# Fitting a helical minibinder to a TetR family regulator

How can one small protein complement a surface that is both charged and oily? The site on this target, a TetR family bacterial regulatory protein from Alphaproteobacteria, mixed acidic side chains and a few arginines with leucines, isoleucines and histidines. Covering nonpolar groups is generally favorable, but covering a charge carries a cost unless a partner replaces the water it loses.

Target sequence: MSRLGTGLLQEDWLHAGQDILRVEGVDGVSVKSLTDRLGVTKGSFYHHFRGLDDFLTDLANYFSGDHLSLIFDHAREEAKGDPIVELEAIRRIIEADDGYRLMSAMRAWAKSNEVAAQSIQKLDDVSRKNLVRIFKDMGFAPQDAKVRAFMVHALGVTDVDRTFPGLSYEKLQKSVLDILIS

Starting binder, 93 residues: DDDRERELEREIKRLKARIKSLARRIHFAILEITVNESKLKNTDDPAKKEKIRKKIKKLFKKLERLIKNLITLVEALKEAIEELREARRRRRR

Predicted structure:
Amino acid sequence: MSRLGTGLLQEDWLHAGQDILRVEGVDGVSVKSLTDRLGVTKGSFYHHFRGLDDFLTDLANYFSGDHLSLIFDHAREEAKGDPIVELEAIRRIIEADDGYRLMSAMRAWAKSNEVAAQSIQKLDDVSRKNLVRIFKDMGFAPQDAKVRAFMVHALGVTDVDRTFPGLSYEKLQKSVLDILIS
Amino acid sequence: DDDRERELEREIKRLKARIKSLARRIHFAILEITVNESKLKNTDDPAKKEKIRKKIKKLFKKLERLIKNLITLVEALKEAIEELREARRRRRR
Repeated sequence: MSRLGTGLLQEDWLHAGQDILRVEGVDGVSVKSLTDRLGVTKGSFYHHFRGLDDFLTDLANYFSGDHLSLIFDHAREEAKGDPIVELEAIRRIIEADDGYRLMSAMRAWAKSNEVAAQSIQKLDDVSRKNLVRIFKDMGFAPQDAKVRAFMVHALGVTDVDRTFPGLSYEKLQKSVLDILIS
Repeated sequence: DDDRERELEREIKRLKARIKSLARRIHFAILEITVNESKLKNTDDPAKKEKIRKKIKKLFKKLERLIKNLITLVEALKEAIEELREARRRRRR
């Protein structure tokens, strides 16, 4: 057990925290749940962090780090100037990282934590700028592009499985994308 | 013996979750390297090129570390599964 935890970096702890956020929300993040997931002792946690509050602040900030720009940067590179391919790639990359669940947990946390709220605001700003540009690149007028970008963003925020049981989130996203690029 | 089997089952579940998480991190590290290699190719400013080269070097070091951790976890998972199988055989006898 302790050998598996030797040589942990701060980012290992932050990724474990994000995994717990995805499933249990912020209330599930504790020194015990982190150390249980990583198979290490509480002493190992305190070697990296002064306490749970310090960890939670770093966790909230970590969401809006390099990860956000990477999604959009990679989608743009993959698309090679094709805005339809770019839009599809954004959706696919977020889904592969189980990112919609993480975003949902961060939004819930943002209701009671200012650092999380700032990180979500940064996501929303980056998402808006990229999505509006993509729909403009497809040829939609500026106001129309904004409305279409809003609809794509809103779909990413919606908990489809809870609201419409039996409707595949993946199929709905693809169908909505097909409608919005028509 | 029942307690040991339940401990092993929990450990196996935990190891599988860590392996899945590392696989996602490895995937994103590869994506980040790909993006930065493309940026390097398309950037003319020597100062920007040097910053990108340093980023790529750090990303390869991160990728190597993540792969080493993945290998360690896979070996730990194999050992835990075998130990669980042995414990189950002993209880049934």

All structures and outcomes here were computed, and none was measured. Each candidate was made from, and compared with, the best design so far, called the template.

## 1. R24D and E32L

With R24D and E32L, predicted affinity fell sharply. On the binder's first helix, R24 had formed a salt bridge with target D19, while E32 lay against target L70, near the like charge of target D66. The candidate could not be placed reliably. An aspartate facing D19 would plausibly turn attraction into repulsion, but neither mutation was tested alone.

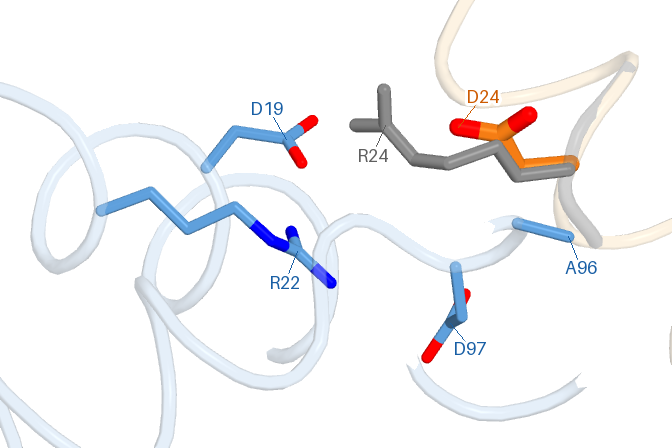
R24D laid onto the template's pose near target D19, R22 and D97, with the old side chain gray, the new one orange and target residues blue. Each close-up shows one of several predicted models, with close polar atoms joined by dashes; some don't hold up in repeat predictions, and the text doesn't count them.

## 2. R14L, R25K and K39R

The combination of R14L, R25K and K39R badly underperformed in silico. Binder R14 had hydrogen-bonded to the backbone of target D36, R25 had paired with target E11 and D12, and K39 with target D73. Leucine cannot supply that hydrogen bond, and lysine keeps arginine's charge without its broad bonding group. No dependable complex emerged to show which change mattered.

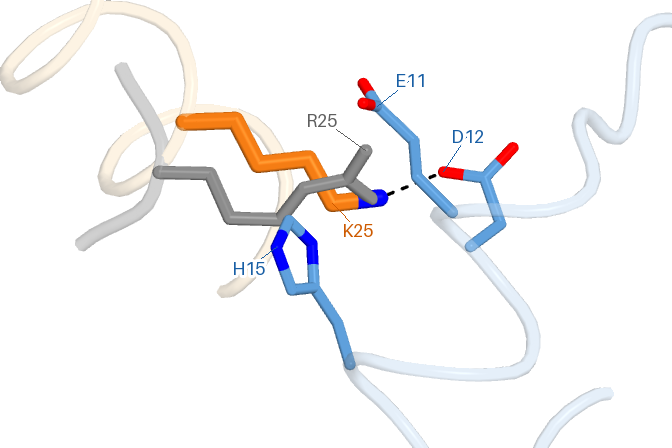
R25K with target E11, D12 and H15.

## 3. K39R

K39R alone left predicted affinity essentially unchanged, and the template stayed. Arginine preserved the salt bridge to target D73, and binder R18 gained a hydrogen bond to the backbone of target L4. Either positive residue apparently served, which pointed to R14L, R25K or both as the previous candidate's problem.

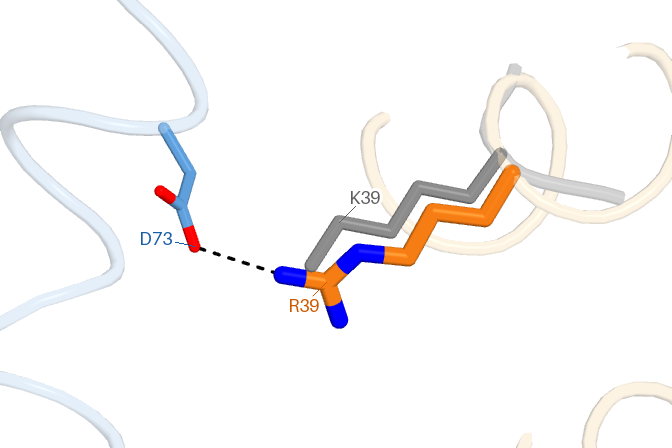
R39, introduced by K39R, with target D73.

## 4. R65N

After R65N, predicted affinity fell. From the binder's second helix, R65 had reached target E11 and D12, rested against L9 and hydrogen-bonded to the backbone of G7. Short, neutral asparagine kept no lasting contact, suggesting a need for reach and charge. Binder K55 and A76 also lost their contacts with target D66 and L4, respectively.

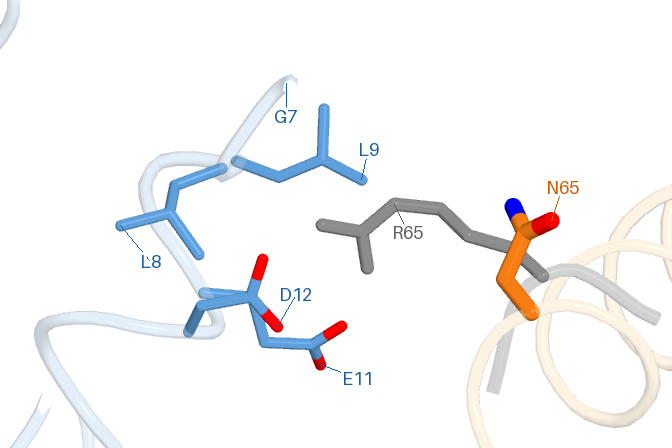
R65N with target G7, L9, E11 and D12.

## 5. L31E and K62P

A candidate carrying L31E and K62P underperformed by a wide margin in silico. Binder L31 had leaned on target H74, and K62 had paired with target E11. The new binding arrangement was uncertain. Charging a nonpolar contact, removing a salt bridge and putting proline inside a helix were all possible causes.

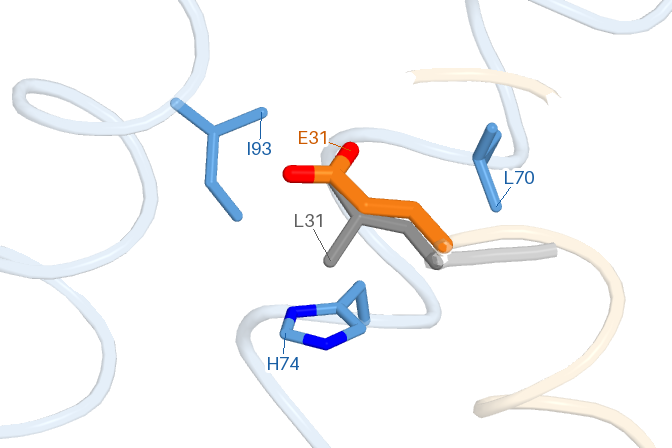
L31E laid onto the template's pose near target L70, H74 and I93.

## 6. R25Y

R25Y by itself made predicted affinity fall steeply. The binder's arginine had lain against target H15 while pairing with E11 and D12, and without it the model found no trustworthy pose. Tyrosine could cover a histidine but could not balance carboxylates, so the lost ion pairs were a likely explanation.

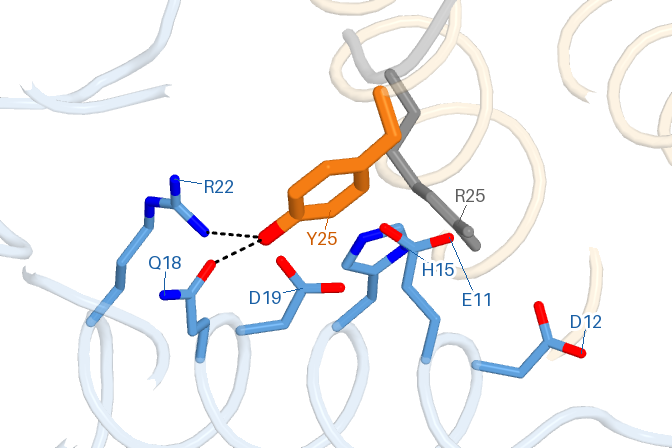
R25Y with target E11, D12 and H15.

## 7. R18W

With R18W, predicted affinity rose, and this candidate became the template. Binder R18 had touched target L38 and hydrogen-bonded to its backbone. Tryptophan gave up that bond but spread across target S2, L4 and L38, its broad ring apparently suiting these leucine-rich loops. On the second helix, binder N69 gained contact with target L4 and T72 with target R3, while A76 left L4.

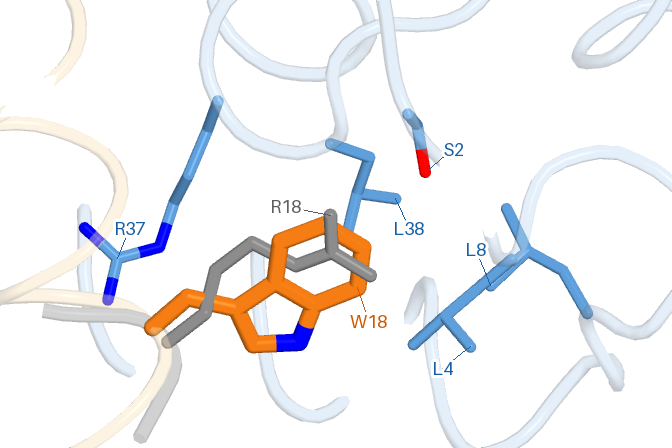
R18W with target S2, L4, L8 and L38.

## 8. D3E, L31M and L73V

Together, D3E, L31M and L73V performed about as well as the template in silico and were not retained. Binder position 3 stayed out of contact. M31 kept target H74 and also reached L70 and I93, whereas the shorter V73 only grazed target L4. A gain and a loss may have cancelled, or neither mattered much.

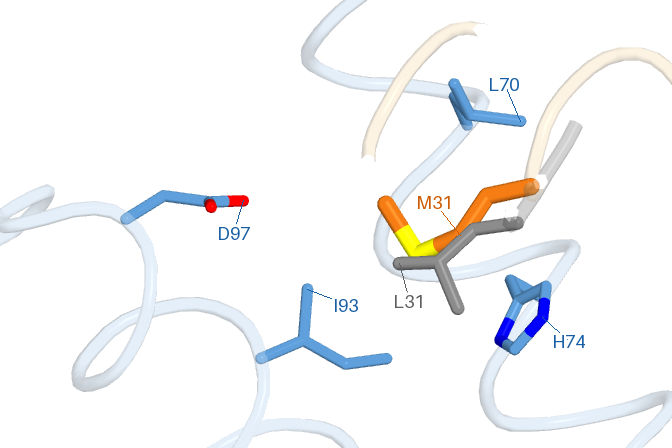
L31M with target L70, H74 and I93.

## 9. R25Y and L73H

When R25Y was paired with L73H, predicted affinity fell heavily. Binder Y25 still met target H15 and hydrogen-bonded to Q18, but the salt bridges to target E11 and D12 were gone. H73 kept the contact with target L4, although binder N69 and T72 lost their hold on that loop. Since R25Y had already been costly alone, it was the likelier cause.

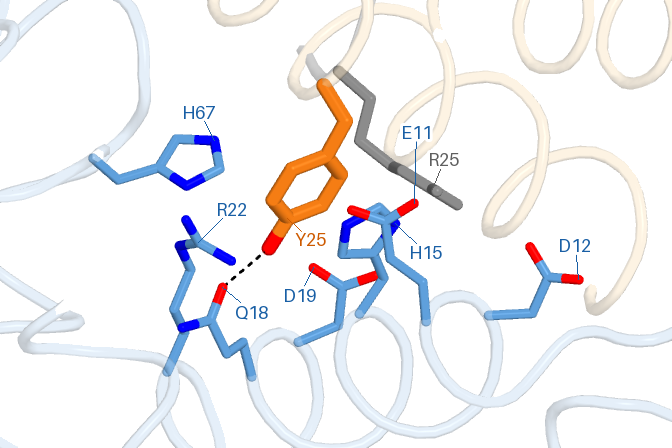
R25Y with target E11, D12, H15 and Q18.

## 10. F28L

F28L made little difference to predicted affinity, and the template kept phenylalanine. Binder F28 had nestled among target L70, I71, I93 and D97, of which leucine retained only D97. Binder R65 also lost its salt bridge to target E11. The contacts did not explain why these losses cost so little.

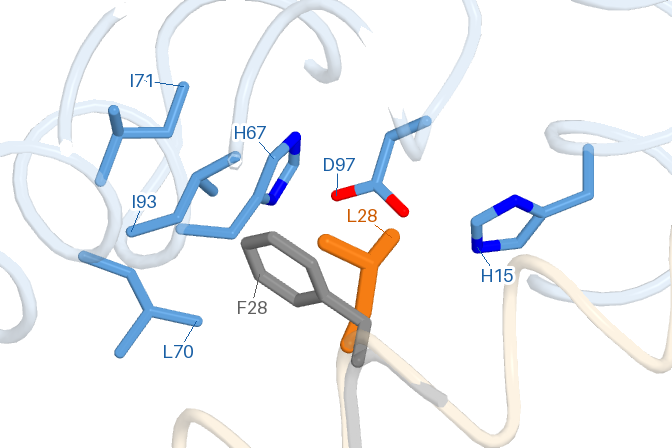
F28L with target L70, I71, I93 and D97.

## 11. S21A and R65S

Introducing S21A and R65S gave a candidate that greatly underperformed in silico. Binder S21 had hydrogen-bonded to target D19, which alanine cannot do, and serine was too short and uncharged to replace R65 at target E11 and D12. No convincing pose remained. The result agreed with R65N, though the share due to S21A was unknown.

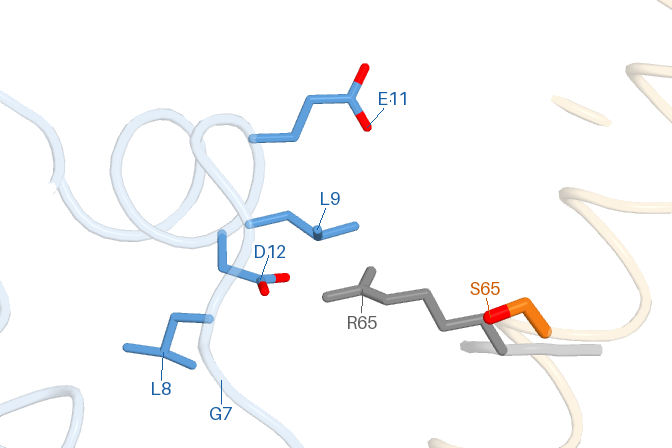
R65S with target L9, E11 and D12.

## 12. A17D and K41R

A17D with K41R outperformed the template in silico and replaced it. Binder D17, like the alanine before it, only brushed target R37, and neither residue at binder position 41 held a persistent contact. Longer-range attraction between D17 and R37 was conceivable, but the contacts did not account for the gain.

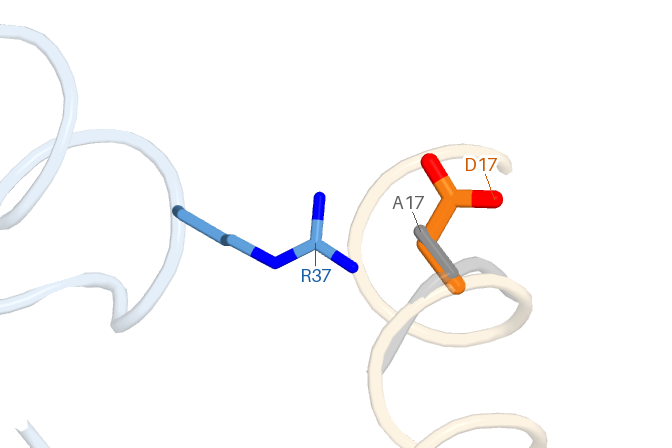
A17D with target R37.

## 13. F28Y and K62L

Under F28Y and K62L, predicted affinity fell a long way, and the binder's placement became doubtful. Tyrosine added a hydroxyl where binder F28 had met target L70, I71 and I93, while leucine removed the charge that had paired with target E11. Either could have been responsible.

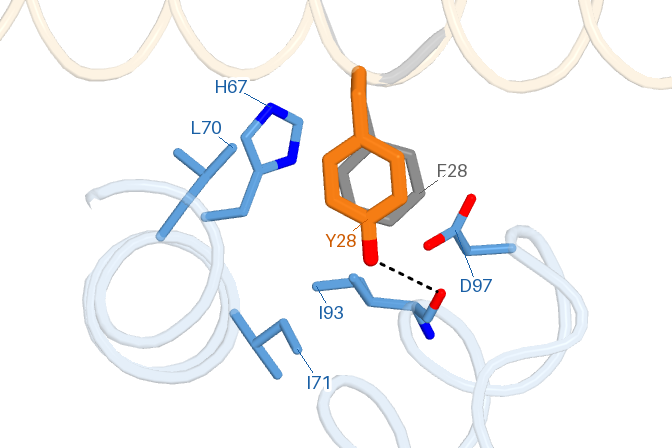
F28Y with target L70, I71 and I93.

## 14. K62D

The single mutation K62D underperformed in silico. The salt bridge from the binder's second helix to target E11 gave way to neighboring negative charges. Losing that attraction, probably compounded by repulsion, fitted the result, although the fall was smaller than for the combinations containing K62P or K62L.

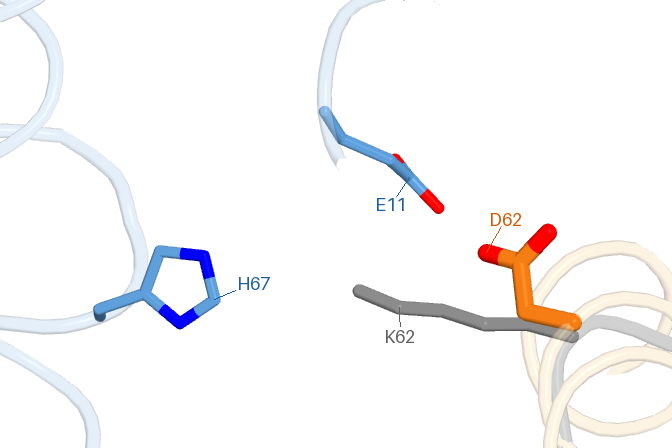
K62D with target E11 and H67.

## 15. R25S, T34Y and K62Y

For R25S, T34Y and K62Y together, predicted affinity fell drastically, leaving no credible pose. The binder lost R25, the partner of target E11 and D12, along with K62, another partner of E11. A bulky ring also replaced T34 beside target H74. Earlier candidates made the missing charges a plausible cause, so T34Y could not be judged.

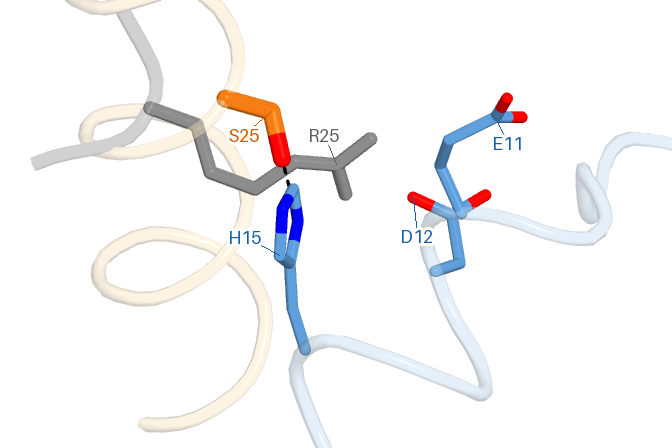
R25S with target E11, D12 and H15.

## 16. A23K, L31I and A76D

With A23K, L31I and A76D, predicted affinity rose, and all were carried forward. Binder K23 stayed clear of the target, and I31 maintained the contact with target H74. D76 turned a simple contact with target R3 into a salt bridge, an appealing explanation that no candidate isolated. Meanwhile, binder F28 withdrew from target I93 and D97, and E32 no longer sat near the negative charge of target D66.

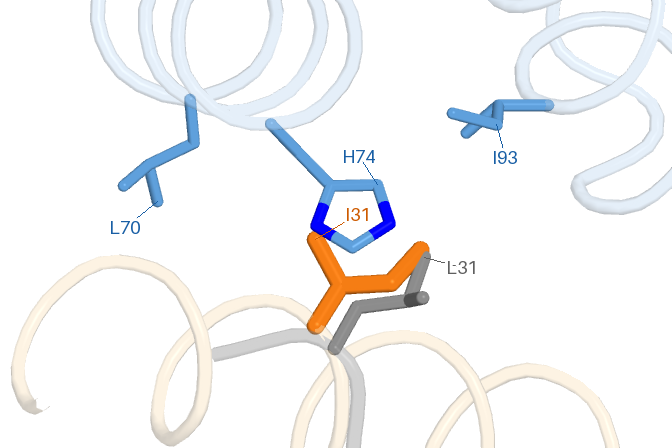
L31I with target L70, H74 and I93.

## The final design

Candidate 16 was the best overall, combining A17D, R18W, A23K, L31I, K41R and A76D. It far outperformed the starting design in silico, and its interface was modelled with confidence. In this complex, binder R41 formed a salt bridge with target E77, and binder E79 joined D76 at target R3.

Final sequence: DDDRERELEREIKRLKDWIKSLKRRIHFAIIEITVNESKLRNTDDPAKKEKIRKKIKKLFKKLERLIKNLITLVEDLKEAIEELREARRRRRR

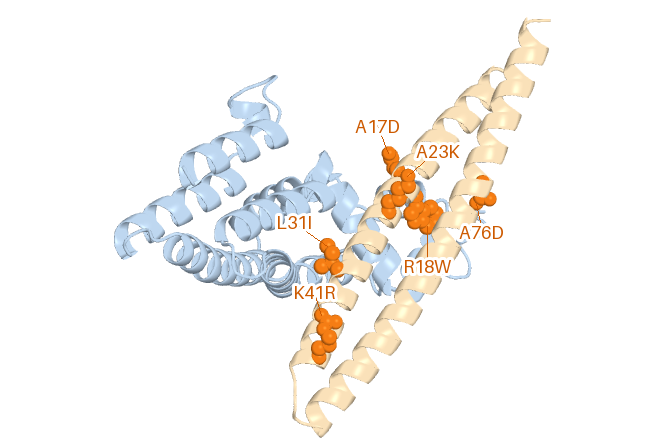
The final complex, with the target pale blue, the binder pale orange and side chains that differ from the start as orange spheres.

## What this target wants from a binder

Above all, the predictions favored long, positive side chains facing target E11 and D12: arginine at binder positions 25 and 65 and lysine at 62. Every candidate that replaced one of these underperformed in silico, with single mutations supporting each position. They also favored keeping binder S21 and R24 against target D19, although these were changed only in combinations.

At the target's L4 and L38 loops, the predictions favored a large aromatic residue, with binder W18 the only gain traced to a single mutation. The stretch around target L70 and H74 accommodated nonpolar side chains with some latitude: phenylalanine or leucine at binder position 28, and leucine, methionine or isoleucine at 31. An acid at binder position 76, facing target R3, was promising but unproven alone.

The predictions argued against short, neutral or acidic replacements opposite target E11 and D12 and, less certainly, against an acid facing target D19 or a proline within the binder's second helix.